Editing a nanobody against a YlbF family regulator

The target, a YlbF family regulator from Anaeromyxobacter sp. PSR-1: MTLSDHADRERVLSSTDRLVEALKSTPAVQRFAEASHRFETDPDVRSIVDALQRFQRVQQSGGMSERELEAARDAQARFRNNGVVQSFIAAQGAVQSLLQEANRVVSETLGLDFAQTGGPAGGGC

The starting binder, a nanobody of 123 residues: QVQLQESGGGLVQPGGSLRLSCAASGDVLYILTVGWYRQAPGHQRELVAVKSSGGGPKYTESVKGRFTISRDNARKMVYLQMNSLKPEDTAVYYCNALVVIRSGDDVDADFYWGQGTQVTVSS

Here is the predicted structure of the unmutated complex.
């Protein structure tokens, strides 16, 4: 590796660090950090996740009865309908949209598909 | 279709280290809980390490202080760092995760298993 190659790499990485700091300062990323914290600390979410985790252990021990299957579906419905979960998923989607915009700019500038980020529709197929 | 795929297994001398990786692919929104299990020939599959959302990691006694479980939701990865490996750690290692998935307009959470990666610790 030549000194010029090292300098070019350092310049790109330094610019990338600045982009990351800009992203971290956006409302979308800050709201995602807050929603992530609520999601990870909410007692109701923890209770639902614990219930789902118990059914993994029952399933591993030889399958699930009809009563256990119904309880598992109920726990999944509680997860799906939980407001903290919904807020977290929405905040994640907002960050993903922001990243897709950044990827579009880079990809169009370079004339190639830079990063295949998972968007709401799987990256625009 | 969500898939978990392990990598990083191999042959290592006693006292060595390996880092197992587990990649979650498909329509994965978030990894809620992560676990590593192992199965040696002639033995039942046993829990090695688990980390739930909001809780600290838990380890089986024989690996405490040597193994570290982690996850990286940005990359949809699960890891197991294995240090100070012993011959009794020889097994097929499986990752398991409770994953948030997109199902139409809804989100769901469900468990997925990897296919396994062989770890062999031999002098």
């Amino acid at each position: 590796m030549t000194l010029s190659d090292h300098a070019d790499r350092e310049r790109v990485l330094s610019s990338t660090d600045r982009l990351v700091e800009a992203l971290k300062s956006t409302p979308a990323v800050q709201r995602f950090a807050e929603a992530s914290h609520r999601f990870e600390t909410d007692p109701d979410v923890r209770s639902i996740v614990d219930a789902l985790q118990r059914f993994q252990r029952v399933q591993q021990s030889g399958g699930m009865s009809e009563r256990e299957l119904e309880a598992a579906r109920d726990a999944q419905a509680r997860f799906r309908n939980n407001g903290v979960v919904q807020s977290f998923i929405a905040a994640q989607g907002a960050v993903q949209s922001l990243l897709q915009e950044a990827n579009r700019v880079v990809s169009e500038t370079l004339g190639l598909d830079f990063a295949q980020t998972g968007g709401p529709a799987g990256g625009g197929c | 279709q969500v898939q978990l795929q392990e990598s990083g297994g191999g042959l290592v001398q006693p006292g060595g280290s390996l880092r197992l990786s587990c990649a979650a692919s498909g329509d994965v929104l978030y990894i809620l809980t992560v676990g590593w299990y192992r199965q040696a020939p002639g033995h039942q599959r046993e829990l090695v390490a688990v980390k739930s959302s909001g809780g600290g990691p838990k380890y089986t006694e024989s690996v405490k202080g040597r193994f570290t479980i982690s996850r990286d939701n940005a990359r949809k990865m699960v890891y197991l760092q294995m240090n100070s490996l012993k011959p009794e750690d020889t097994a097929v290692y499986y990752c398991n995760a409770l994953v948030v998935i997109r199902s139409g307009d809804d989100v769901d959470a469900d468990f997925y298993w990897g296919q396994g990666t062989q770890v062999t610790v031999s002098s």

The site lay on target helices, where hydrophobic residues sat among glutamines and charged side chains. The binder's CDR1 initially met target F39, V49 and F88, while CDR3 lay against target L52, F79, R80 and I89, and framework residues reached target E40 and Q60. Numbering is sequential along each chain and follows no antibody scheme.

All structures and outcomes here were computed, and none was measured. Each step edited the best binder so far, called the incumbent.

1. Introduced into CDR2, S53->G left the predicted affinity essentially conserved. The serine had only grazed target E40, and glycine made no lasting contact, so the hydroxyl probably contributed little. The starting design remained the incumbent.

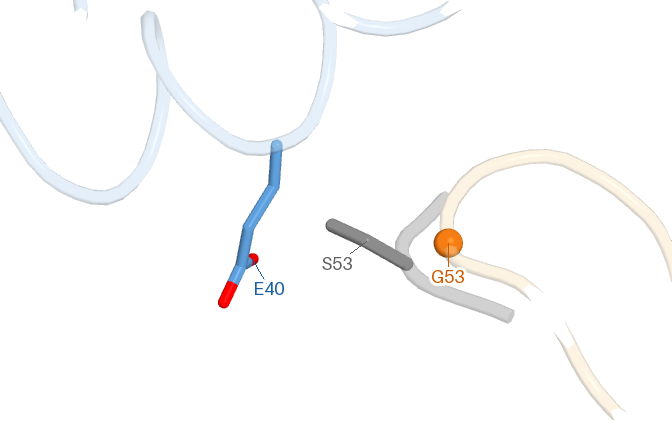
S53->G beside target E40, with the old side chain in gray, the new one in orange and target residues in blue. In every panel, a dashed line is a polar contact in that particular model; the text counts only contacts that most of the models share.

2. Carrying V107->F and D108->E in CDR3, the binder improved on the incumbent in predicted binding. Valine had touched target I89, whereas phenylalanine spread across target F79, R80, V85, Q86 and I89. Binder E108 gave up the aspartate's salt bridge to target R80 and only brushed target Q76, and binder D106 stopped packing on that arginine. The broader packing plausibly outweighed these losses, although the edits were not separated here. Both were carried forward.

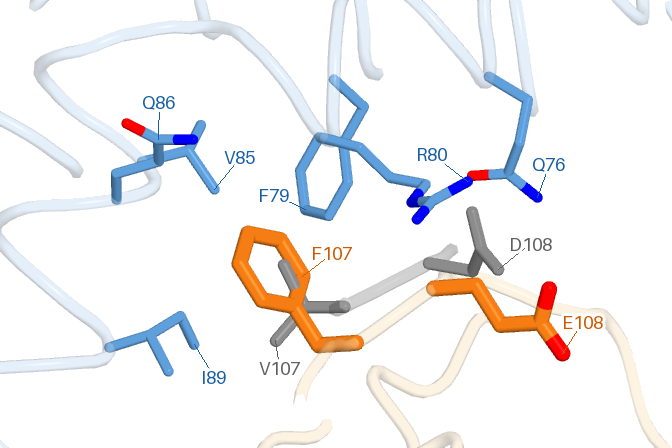
V107->F and D108->E with target Q76, F79, R80, V85, Q86 and I89.

3. Against the target, the T33->W variant was predicted to perform far worse than the incumbent. This CDR1 threonine had rested on target Q53, but tryptophan found no stable partner. The pose shifted, and binder Y30 lost target F39 and E40. The indole was probably too bulky for the original arrangement, and the edit was discarded.

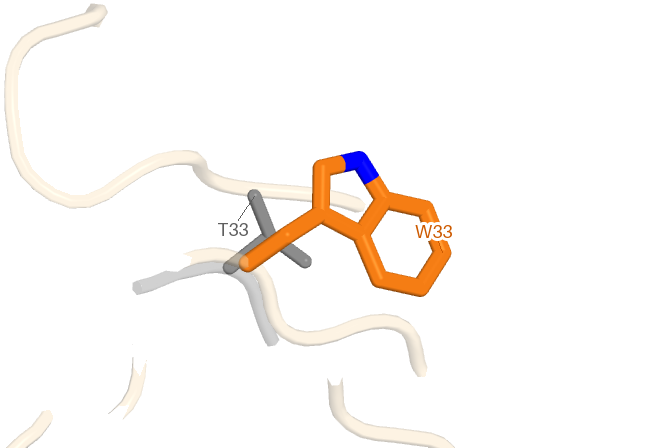
T33->W, with the old binder laid onto the new pose and no target residue near enough to draw.

4. For the S52->N variant, the computed affinity held roughly steady. The CDR2 serine had barely reached target D50 and Q53, and the longer amide hydrogen-bonded to both. Such bonds may do little more than replace bonds to water, which could explain the absence of a gain. The edit was not kept.

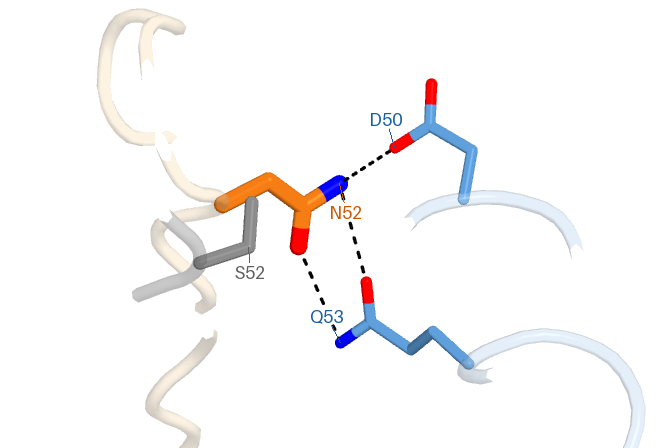
S52->N with target D50 and Q53.

5. The paired CDR1 edits Y30->M and L32->M were strongly destabilizing for modelled binding. Tyrosine had packed against target F39 and F88 and hydrogen-bonded to target E40; its replacement lay against target F88, I89 and Q92. Binder M32 kept target F39 and F79 but exchanged V49 for F88, and the pose shifted. Flexible methionines may have located the loop less firmly, but neither edit could be blamed alone. Both were dropped.

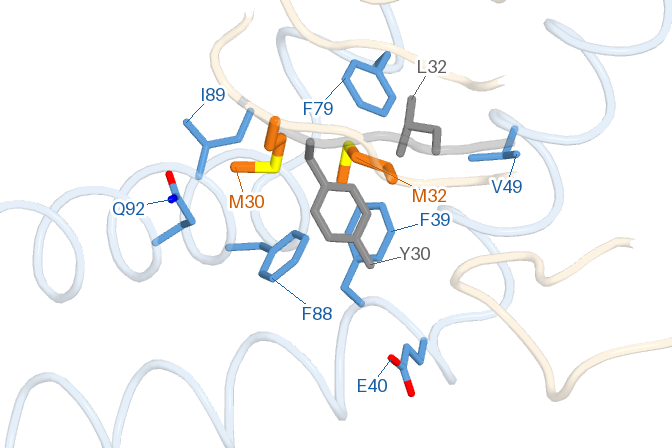
Y30->M and L32->M with target F39, E40, V49, F79, F88, I89 and Q92.

6. Introduced into the binder, L32->I gave about the same predicted affinity. Isoleucine covered target F39, V49 and F79 just as leucine had, consistent with their similar size and hydrophobicity. New hydrogen bonds from binder S53 and G54 to target E40 brought no evident benefit, and the incumbent stood.

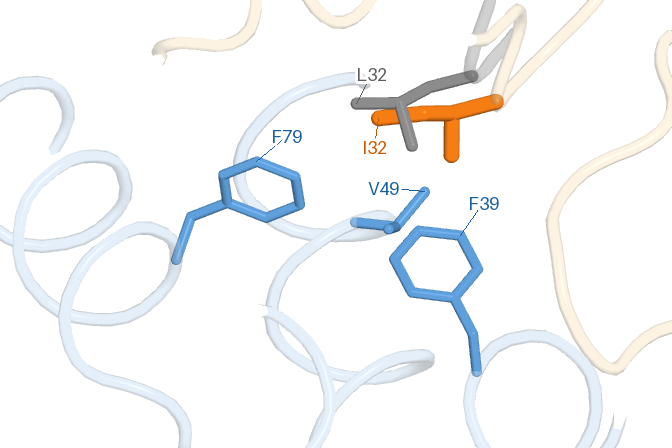
L32->I with target F39, V49 and F79.

7. Carrying S53->G, now alongside F107 and E108, the binder was practically unchanged in predicted binding. As in step 1, only a marginal contact with target E40 disappeared. Serine was retained.

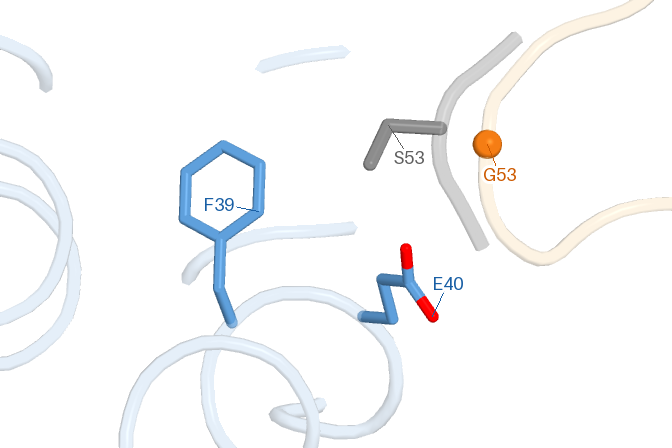
S53->G with target F39 and E40.

8. The L29->A variant performed on par with the incumbent in the predictions. This CDR1 residue hydrogen-bonded to target Q92 through its backbone, which alanine could do equally well. The leucine side chain therefore seemed dispensable, though the edit was not adopted.

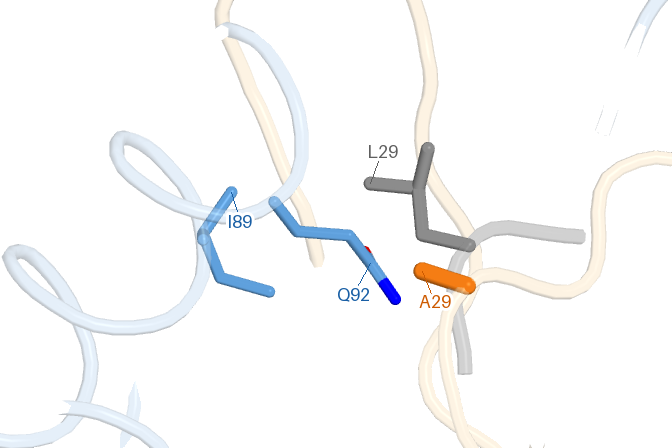
L29->A with target I89 and Q92.

9. For the L98->F variant, the predicted affinity improved. Leucine in this CDR3 position had contacted target L52, and the larger ring also reached target Q76 and F79. As the pose shifted, binder T33 and Y37 gained hydrogen bonds to target Q56, and Y37 also to target Q59, while binder Y30 lost its bond to target E40. The ring probably filled the interface more fully and reseated its neighbours. This variant became the incumbent.

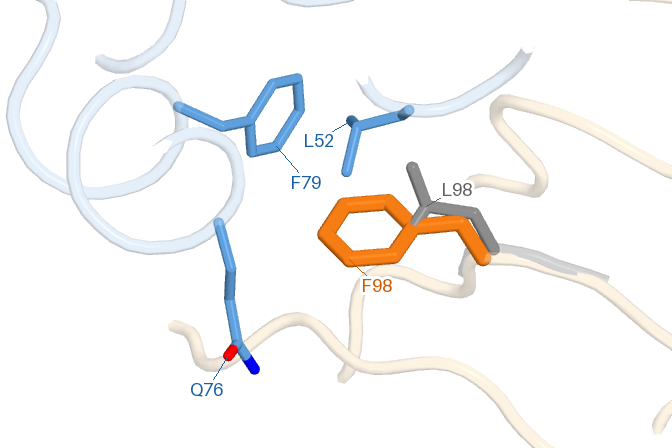
L98->F with target L52, Q76 and F79, the old binder laid onto the new pose.

10. The CDR3 edit A109->H was computed to be severely destabilizing for binding. Alanine had tucked against target F79 while its backbone hydrogen-bonded to target Q76. The variant could not be placed reliably, so its contacts were unknown, but such a close backbone approach probably left no room for an imidazole. Alanine stayed.

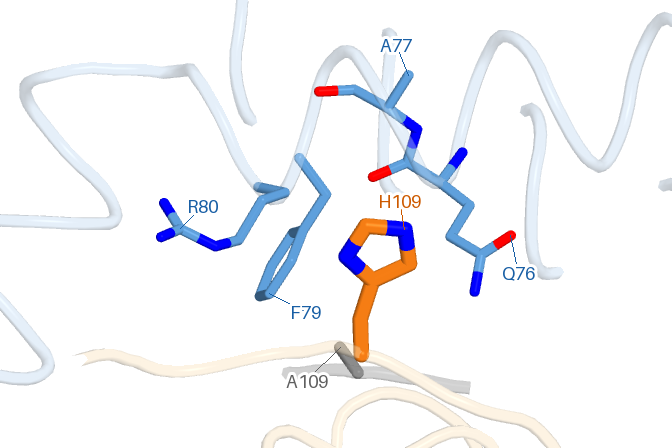
A109->H with target Q76, A77, F79 and R80, the variant laid onto the earlier design's pose.

11. Introduced into CDR1, G35->R compromised the predicted affinity. Glycine had scarcely met target Q56, and arginine formed a hydrogen bond to target Q53. However, the pose moved, binder T33 and Y37 lost their bonds to target Q56, and binder L32 left target F79. Accommodating the long side chain apparently cost more than the new contacts returned, and the edit was rejected.

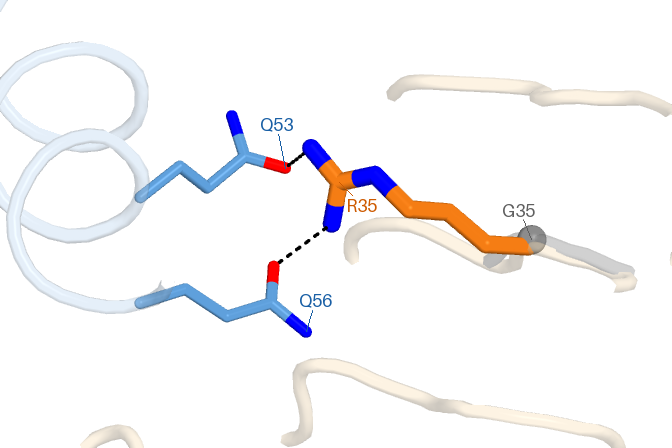
G35->R with target Q53 and Q56, the old binder laid onto the new pose.

12. Carrying F107->L, the binder was greatly impaired in predicted binding. Phenylalanine had spanned target F79, R80, V85, Q86 and I89, with a backbone hydrogen bond to R80. With leucine, no dependable pose emerged. This single edit suggested that the patch needed the reach or flat face of the ring as well as hydrophobicity. Phenylalanine was kept.

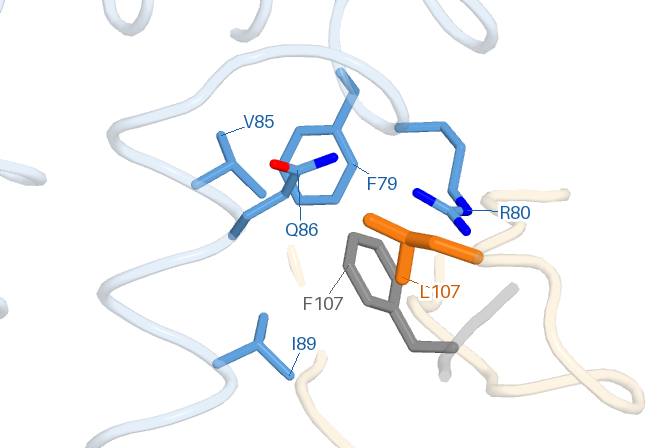
F107->L with target F79, R80, V85, Q86 and I89, the variant laid onto the earlier design's pose.

13. For the L32->V variant, the modelled affinity improved. The shorter side chain kept target V49 and F79 but released F39, and binder V50 stopped packing against target R57. These losses did not explain the gain. Branching near the backbone was not a sufficient explanation either, since isoleucine shares it and had been neutral in an earlier incumbent. Valine was carried forward.

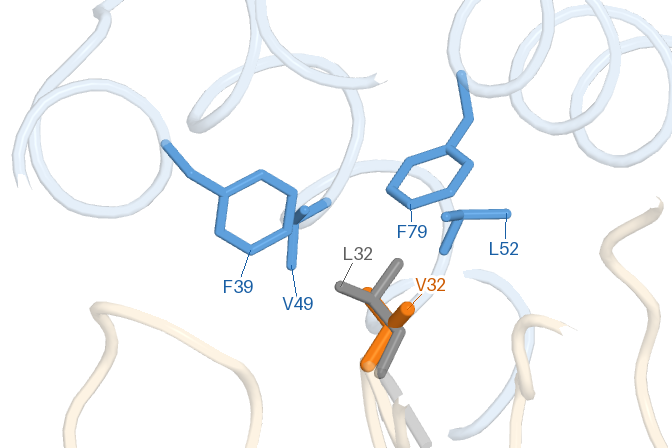
L32->V with target F39, V49, L52 and F79.

14. Together, S53->G and D110->A were destabilizing for predicted binding. Binder position 53 stayed marginal, while alanine in CDR3 removed the aspartate's hydrogen bond to target Q76. Bonds from binder T33 and Y37 to target Q56 also vanished. The earlier neutrality of S53->G cast suspicion on D110->A, but that edit was never tested alone. Neither was kept.

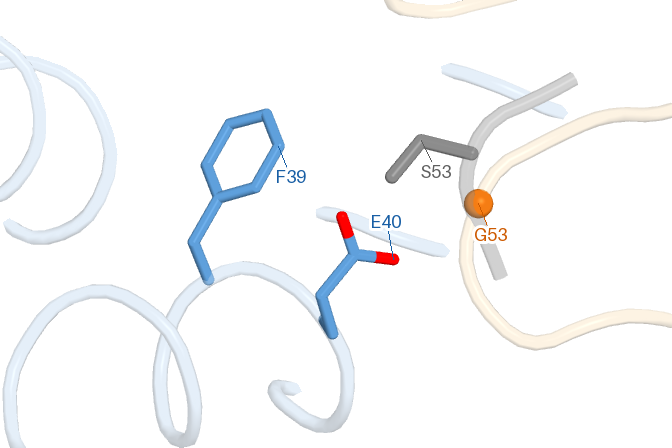
S53->G with target F39 and E40.

15. Against the target, the F111->P variant fared far worse than the incumbent in the calculation. The CDR3 phenylalanine had lain across target L52, F55 and Q56, whereas proline merely skimmed target Q59 and Q76. Binder Y37 and N96 also lost hydrogen bonds to target Q59. Proline removed a broad packing surface and may also have distorted the backbone. The incumbent stood.

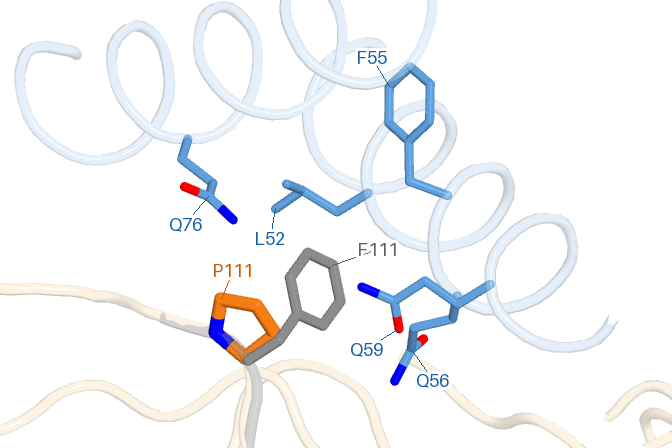
F111->P with target L52, F55, Q56, Q59 and Q76.

16. For the variant combining F98->S and F111->H, the predicted affinity declined steeply. Both phenylalanines had packed against target L52 and nearby residues. In their place, serine hydrogen-bonded to target Q53 and histidine to target Q56 and Q60, with the binder in a different pose. Polar contacts apparently could not replace the buried rings, although each edit's share was unresolved. Both were discarded.

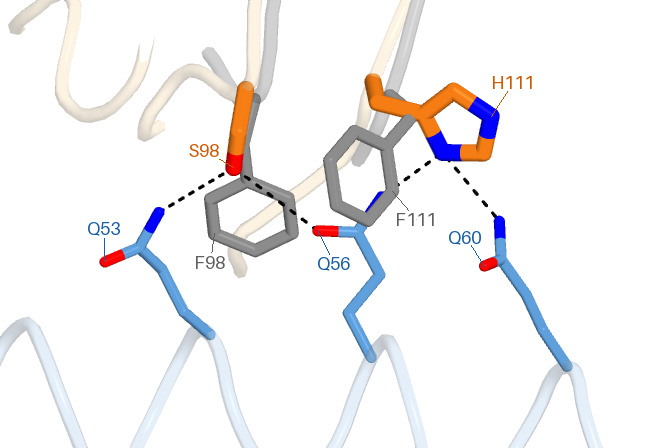
F98->S and F111->H with target Q53, Q56 and Q60, the old binder laid onto the new pose.

17. Introduced into the incumbent, the reversion F98->L lowered the computed affinity. Leucine held target L52 but no longer reached Q76 or F79, and the hydrogen bonds that binder T33 and Y37 had gained in step 9 disappeared. Renewed contacts with target E40 did not compensate. Phenylalanine was thus favored with either leucine or valine at binder position 32, and it stayed.

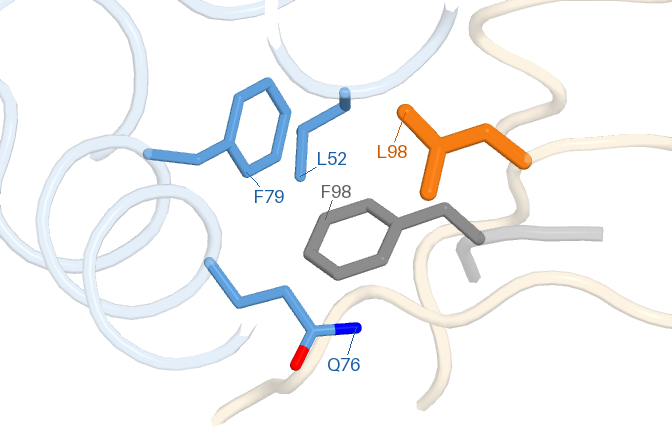
F98->L with target L52, Q76 and F79.

18. Carrying S52->K and F107->V, the binder was severely impaired in modelled binding. Lysine replaced serine's faint contacts with a salt bridge to target D50, but valine retained only target I89 from the ring's patch. The pose shifted, and binder V32 left target V49 and F79. Loss of the ring was the likelier cause in view of step 12, although lysine could have contributed. Neither edit was adopted.

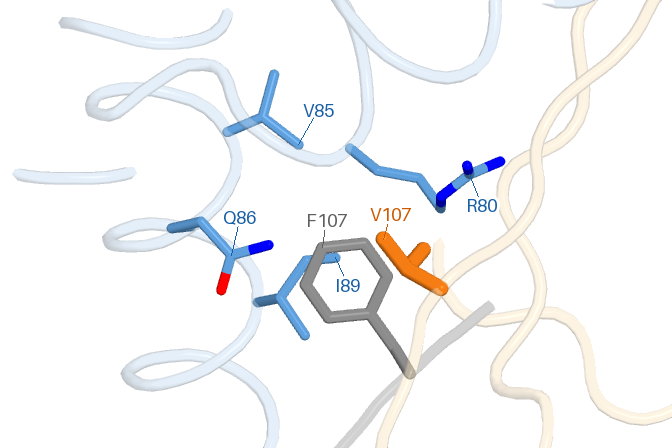
F107->V with target R80, V85, Q86 and I89.

The best design was the incumbent from step 13, which combined L32->V, L98->F, V107->F and D108->E. It had a confidently modelled interface and was predicted to bind far better than the starting nanobody.

Its sequence: QVQLQESGGGLVQPGGSLRLSCAASGDVLYIVTVGWYRQAPGHQRELVAVKSSGGGPKYTESVKGRFTISRDNARKMVYLQMNSLKPEDTAVYYCNAFVVIRSGDDFEADFYWGQGTQVTVSS

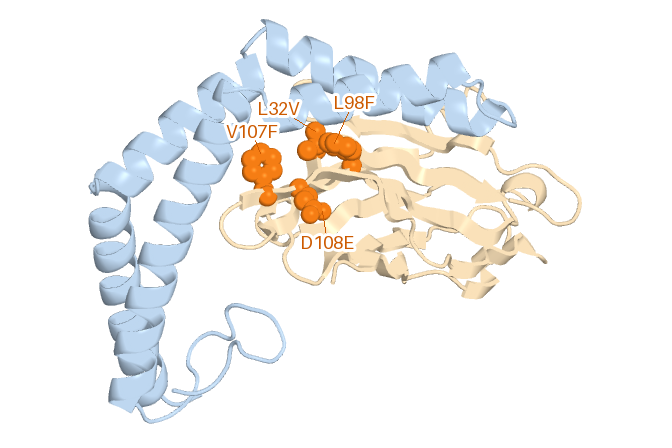
The final complex, with the target in pale blue, the binder in pale orange and side chains that differ from the start as orange spheres.

Against this target, the predictions favored an interface carried by aromatic residues in CDR3. Binder F107 covered target R80, V85, Q86 and I89, binder F98 spanned target L52, Q76 and F79, and binder F111 lay on target L52, F55 and Q56. Even leucine fell short at positions 98 and 107. Beside these rings, smaller binder residues were preferred: valine at 32, threonine at 33, glycine at 35 and alanine at 109. Binder Y30, against target F39 and F88, and binder D110, bonded to target Q76, appeared worth keeping, though each was changed only as part of a pair.

The favored pose also let binder T33, Y37 and N96 hydrogen-bond around target Q56 and Q59. By comparison, the single edits at binder positions 29, 52 and 53 made little predicted difference. The changes to avoid, according to the predictions, were removing a CDR3 phenylalanine, placing a bulky side chain at 33, 35 or 109, and gaining a hydrogen bond or salt bridge at the expense of aromatic packing.